Fitting a helical minibinder to a CHC2 zinc finger

How can a pair of helices hold a surface of short strands and loops, where greasy aromatic rings lie beside charged side chains and exposed backbone? That was the problem posed by our target, a CHC2 zinc finger domain-containing protein from Eubacteriales. Every structure and binding effect described here was computed, and none was measured.

The target sequence was: MTDDLASEIRRLLPAPVVFSAYGLPLNRSGFVQCPFHQGDRHASLKVYSENKTGWHCFGCGAGGSVIDFVMRYFGVDFREACSRLNEDFHLGLTDRKPTRAELSARFQARQAEEERKRAEAAAYYRAVEEHRRLLETVKALEPARDATDCIHPLYADAVKRLPYLEWWLEEHIEMGR

The starting 68-residue minibinder was: SELREILREIMDILRVLEEIKSTLYRMIEEVEEGSEEDKRLLAILEIVGRIDRGFKKMKHRVMREIAQ

Structure prediction before any mutation:
Amino acid sequence: MTDDLASEIRRLLPAPVVFSAYGLPLNRSGFVQCPFHQGDRHASLKVYSENKTGWHCFGCGAGGSVIDFVMRYFGVDFREACSRLNEDFHLGLTDRKPTRAELSARFQARQAEEERKRAEAAAYYRAVEEHRRLLETVKALEPARDATDCIHPLYADAVKRLPYLEWWLEEHIEMGR
Amino acid sequence: SELREILREIMDILRVLEEIKSTLYRMIEEVEEGSEEDKRLLAILEIVGRIDRGFKKMKHRVMREIAQ
Repeated sequence: MTDDLASEIRRLLPAPVVFSAYGLPLNRSGFVQCPFHQGDRHASLKVYSENKTGWHCFGCGAGGSVIDFVMRYFGVDFREACSRLNEDFHLGLTDRKPTRAELSARFQARQAEEERKRAEAAAYYRAVEEHRRLLETVKALEPARDATDCIHPLYADAVKRLPYLEWWLEEHIEMGR
Repeated sequence: SELREILREIMDILRVLEEIKSTLYRMIEEVEEGSEEDKRLLAILEIVGRIDRGFKKMKHRVMREIAQ
């Protein structure tokens, strides 16, 4: 089974089981909060219970199989996603045991990836906090409707910075996962 | 300015789209998963989502122009 490993994974692993196991439990309608975009007031990622169907986010349009989910959620390529699913769910679809060097490399790569993700999340949430502060500044210092010659310097600075910061937050939402 | 006025109009449209999405999610919660009604509501939700994404892209383009 050259490409049939992926077919077996999709056949054997219902998407709801995979999502729940990775900490994304479904509501009654089969939805969960999408981890790939921010700003939804509702859980917008539908996880289909029928095998091979997978998932689809009605908010951002992302979707695919359980393998696509693992690729995107953990930032890994196709082969690593299949390997991770095979190991995490004990599917037994590969009989090659990893060497000690391979196990050490996997552990170190996961640790480095986790540290990078934490650093990226910290940077993202510093930007979220700055956005909040700028919005508070705009609200507190907004000039009277016809008082254009009495604009507070901090208000002017906040209005100037907000559009770029909002664009940046939307563009980099995955850093805050 | 003109760009900020356009941005405000886009944000007003996005607010309406959010109300539509909220209504659709409530309706989906009230029907059985996999029913014909569920499938129809999910189809409508997809169309609304495509429109919403289109306006969000416009919002980001305008915001980049303001930042320049």

Each mutant was made from the best design so far, which we will call the reference, and compared with it. Substitutions always refer to the binder.

We begin with E18N and E33M. Binder E18, in the first helix, formed a salt bridge with target R41, and E33, in the connecting loop, formed another with target K46. The mutant's predicted grip on the target loosened greatly. No reliable pose emerged, plausibly because neutral side chains could not replace the two charge pairs.

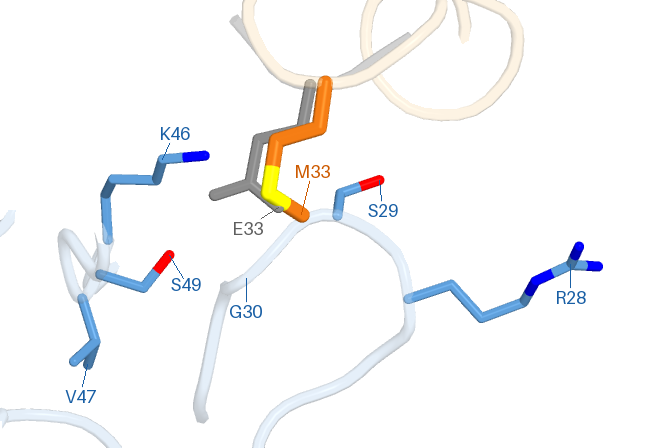
E33M near target K46 and R28, with the old side chain gray, the new one orange and target residues blue. Each close-up shows one of several predicted models, with close polar atoms joined by dashes; some don't hold up in repeat predictions, and the text doesn't count them.

Next came E46S and R53K, both in the second helix. E46 hydrogen-bonded to target H56 and lay against F58, while R53 hydrogen-bonded to the F58 backbone and rested on G59 and C60. Basically, the pair pushed predicted binding far downward. The binder could not be placed with confidence. Serine may have been too short, and lysine, though positive, lacks arginine's flat, hydrogen-bonding head.

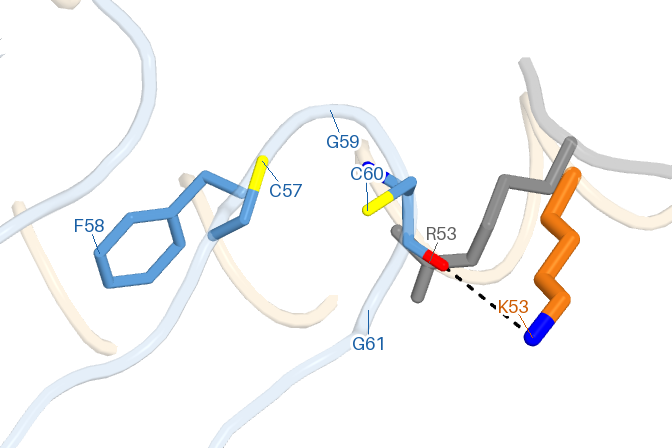
R53K beside target F58, G59 and C60.

G49V and H60Y also lay in the second helix, where G49 grazed target F58 and H60 had no lasting contact. Predicted affinity decreased sharply against the reference. There was no trustworthy pose to inspect, but a branched valine may have crowded F58.

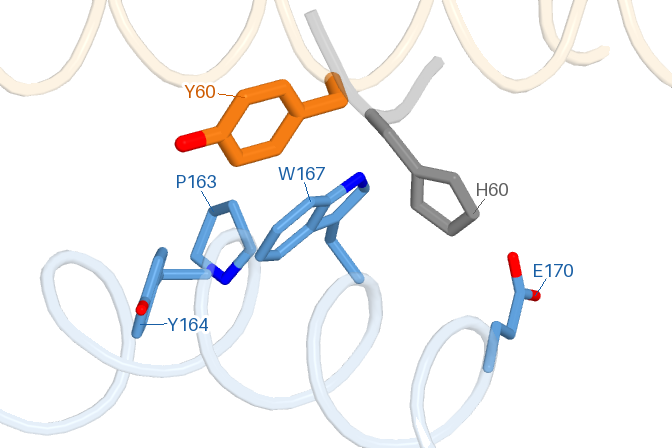
H60Y with target Y164, W167 and E170.

L42I came with I66T, again in the second helix. L42 nestled against target F31 and F58, whereas I66 made no regular contact. Note that this mutant was expected to weaken the complex greatly. Its placement was uncertain. Moving the branch closer to the backbone could have spoiled the fit to the rings, although I66T may have contributed.

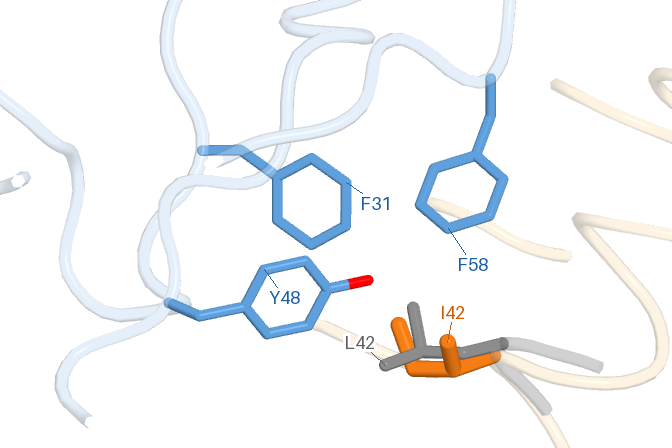
L42I with target F31, Y48 and F58.

E33A and E46L replaced the acids that met target K46 and H56, respectively. The modelled grip loosened drastically. No convincing complex formed in the prediction. Leucine might suit neighboring F58, but neither new side chain could supply the polar bonds.

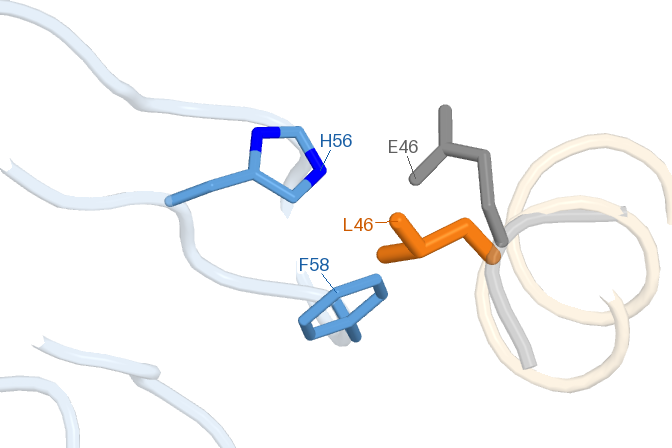
E46L near target H56 and F58, overlaid on the reference pose.

Y25N and E46Y moved tyrosine from one helix to the other. Y25 lay across target F31, H42 and S44, and E46 met H56 and F58. Predicted binding went steeply downward. With the pose unresolved, we can only infer that asparagine covered too little surface or that tyrosine fitted poorly beside H56.

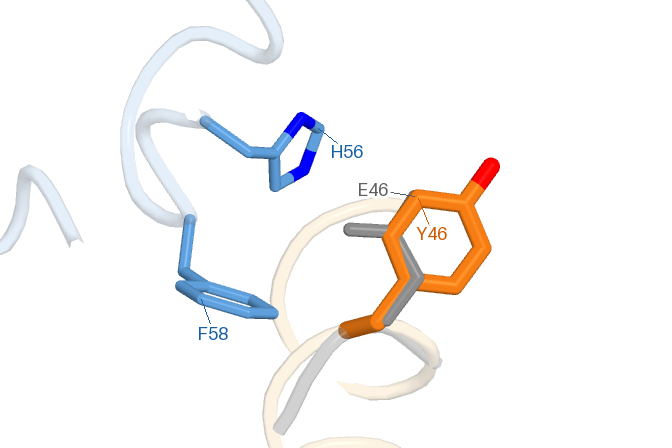
E46Y near target H56 and F58, overlaid on the reference pose.

Then came R4Y and Y25E in the first helix. R4 had no persistent partner, while Y25 had the three just named. Computed affinity decreased by a wide margin. No dependable pose was found, and a charge in place of the ring beside target F31 was the likelier cause.

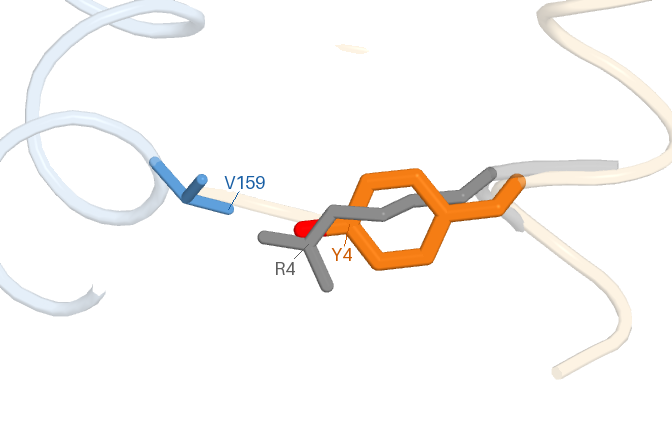
R4Y near target V159, overlaid on the reference pose.

E33Y and R53I changed the residues bonded to target K46 and the F58 backbone, respectively. The complex was expected to be much weaker. Its geometry stayed doubtful, perhaps because tyrosine offered no negative charge and isoleucine no side-chain hydrogen bond.

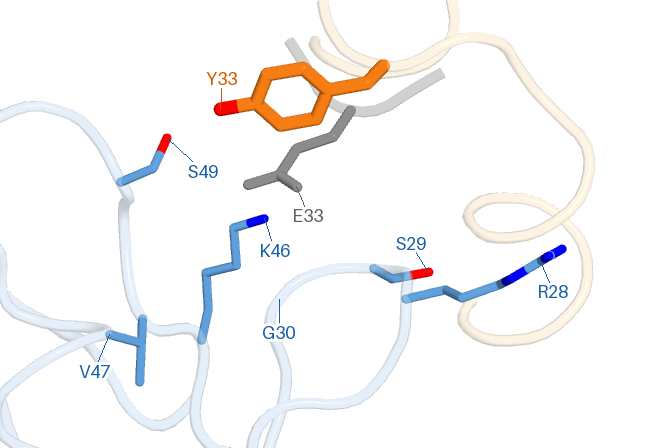
E33Y near target K46 and R28, overlaid on the reference pose.

L42A and I66Q revisited the leucine against target F31 and F58, and the isoleucine without a partner. The predicted grip loosened. A42 reached only F58, and Q66 remained free. The binder shifted, gaining contacts with target F31, S29 and Y48 through other residues, but losing the E18 salt bridge, the hydrogen bond from its S22 to target H42, and its L45 contact with F31. Alanine was probably too small to span both rings.

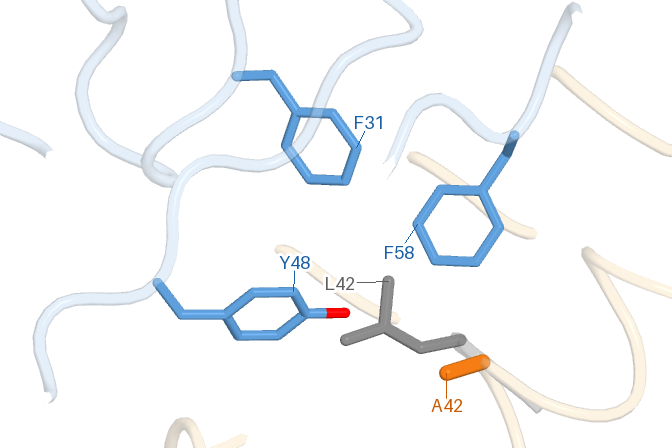
L42A with target F31, Y48 and F58.

E18Q and Y25K altered the acid paired with target R41 and the ring lying over F31, H42 and S44. Basically, they drove predicted binding far downward. No credible pose remained. Losing the charge pair, losing the ring, or bringing lysine near R41 could each have mattered.

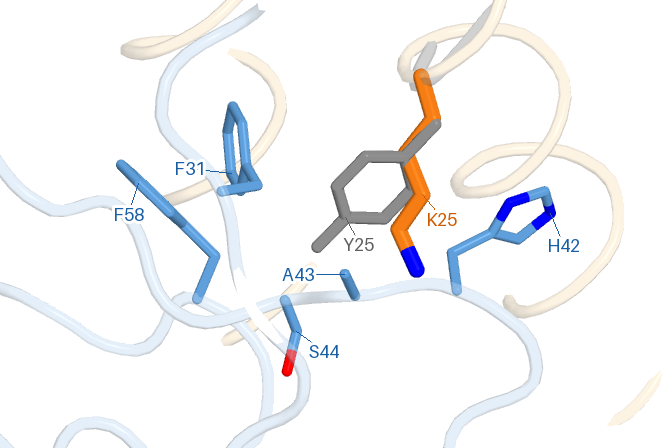
Y25K near target F31, H42 and S44, overlaid on the reference pose.

R4E and H60N changed two residues with no lasting target contact. Predicted affinity decreased relative to the reference. Neither new residue found a partner. Binder E33 gained a hydrogen bond to target S49, while the bonds from E18 to target R41 and from S22 to target H42 disappeared. The contacts did not explain how these remote substitutions acted.

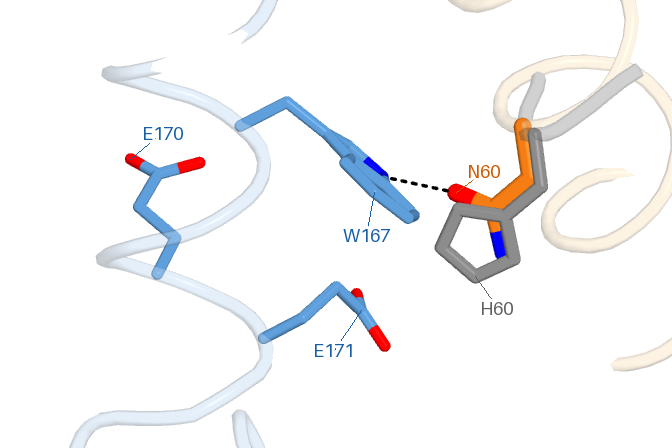
H60N with target W167, E170 and E171.

M63V and R64F, near the end of the second helix, also replaced residues without regular partners. They were expected to weaken the complex. The pose shifted, with V63 meeting target A156 and V159, F64 meeting K160, and binder R4 reaching T148 and D149. These extra contacts away from the zinc finger may have favored a poorer orientation.

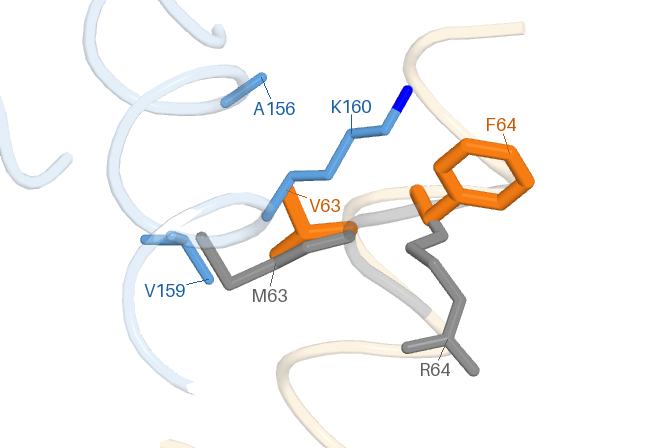
M63V and R64F with target A156, V159 and K160, the old binder overlaid on the new pose.

G49H and R53T replaced the glycine skimming target F58 and the arginine bonded to its backbone. The computed grip loosened severely. The binder had no clear placement. Histidine may have been too bulky, or threonine too short to reach the backbone.

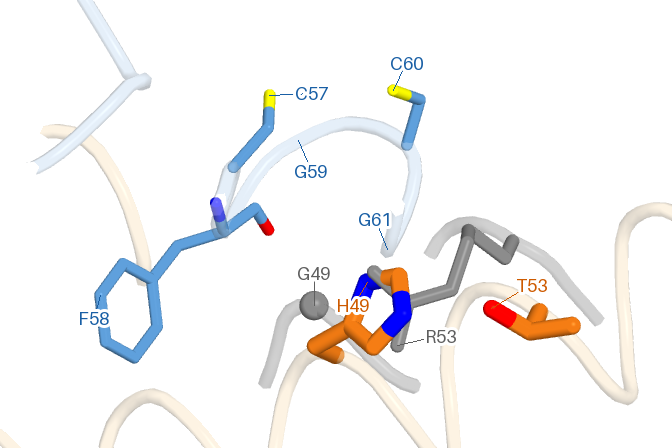
R53T and G49H beside target F58, G59 and C60.

E33D and G49S changed the acid paired with target K46 and, again, the glycine beside F58. Predicted binding moved upward, and this mutant became the reference. D33 kept the salt bridge, while S49 touched F58 and hydrogen-bonded to its backbone, although binder L45 lost contact with F31. Serine plausibly filled a gap too tight for valine or histidine, but neither substitution was tried alone.

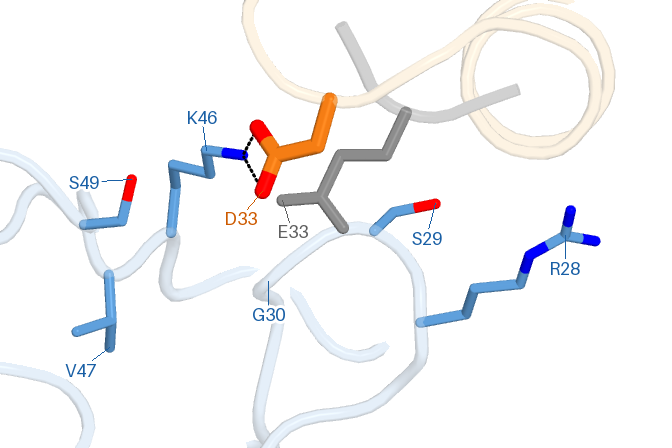
E33D near target K46 and R28.

On that background came S22T and D38S. S22, in the first helix, hydrogen-bonded to target H42, and D38, in the second, only brushed K46. Predicted affinity increased, and both substitutions were carried forward. T22 kept the hydrogen bond and also pressed against H42, while S38 had no lasting contact. Threonine's extra methyl group may have helped, though its share could not be isolated.

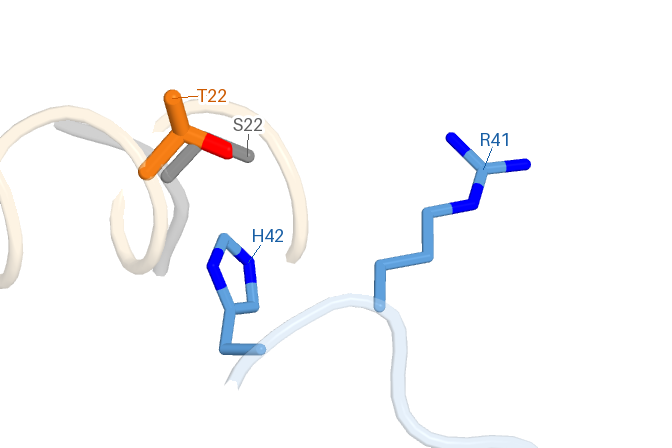
S22T beside target R41 and H42.

I51A and M63K changed two second-helix residues with no persistent target partner. Note that they were expected to strengthen the complex, so both entered the reference. Neither new side chain engaged the target, and the contacts left the gain unexplained.

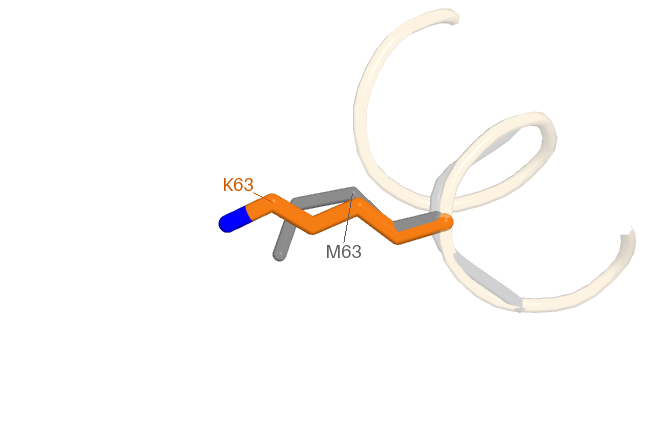
M63K, with no target residue close enough to draw.

E46W and S49W replaced the acid bonded to target H56 and the serine resting against F58. The predicted grip loosened greatly, and the reference stood. Both tryptophans touched H56 and F58, and W46 hydrogen-bonded to target Y48. But the binder shifted, gaining contacts with target R28 and F31 while R53 lost the F58 backbone and C60, and E18 lost a hydrogen bond it had by then formed with H42. The two large rings probably displaced the helix.

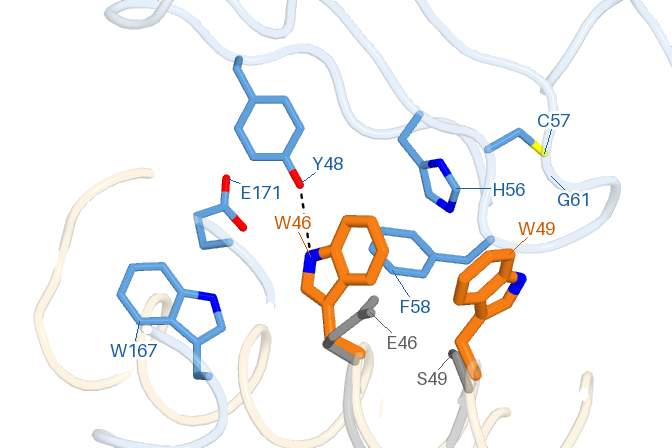
E46W and S49W with target Y48, H56 and F58, the old binder overlaid on the new pose.

The best design therefore carried S22T, E33D, D38S, G49S, I51A and M63K. It was predicted to bind far better than the start, with a confidently modelled interface.

Its sequence was: SELREILREIMDILRVLEEIKTTLYRMIEEVEDGSEESKRLLAILEIVSRADRGFKKMKHRVKREIAQ

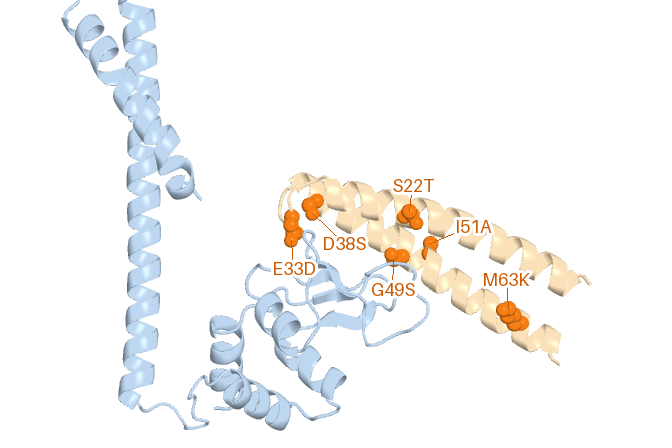
The final complex, with the target pale blue, the binder pale orange and side chains differing from the start as orange spheres.

So what did this target want? The predictions favored a hydrophobic center on target F31 and F58, supplied by the binder's aromatic Y25 and its leucines L42 and L45. Around it they favored polar partners: binder E18 at target R41 and H42, an acid at binder position 33 for K46, binder E46 for H56, and binder R53 for the F58 backbone, G59 and C60. Small hydroxyl-bearing residues suited binder positions 22 and 49, although in the final model T22 and S49 simply rested against target H42 and F58, without their earlier hydrogen bonds.

The predictions disfavored mutants that removed those acids, replaced Y25 or R53, reshaped L42, put bulk at position 49, or traded M63 and R64 for valine and phenylalanine. Because substitutions always came in pairs, these preferences remain inferences, but they favored small adjustments that preserved the pose over new contacts that moved it.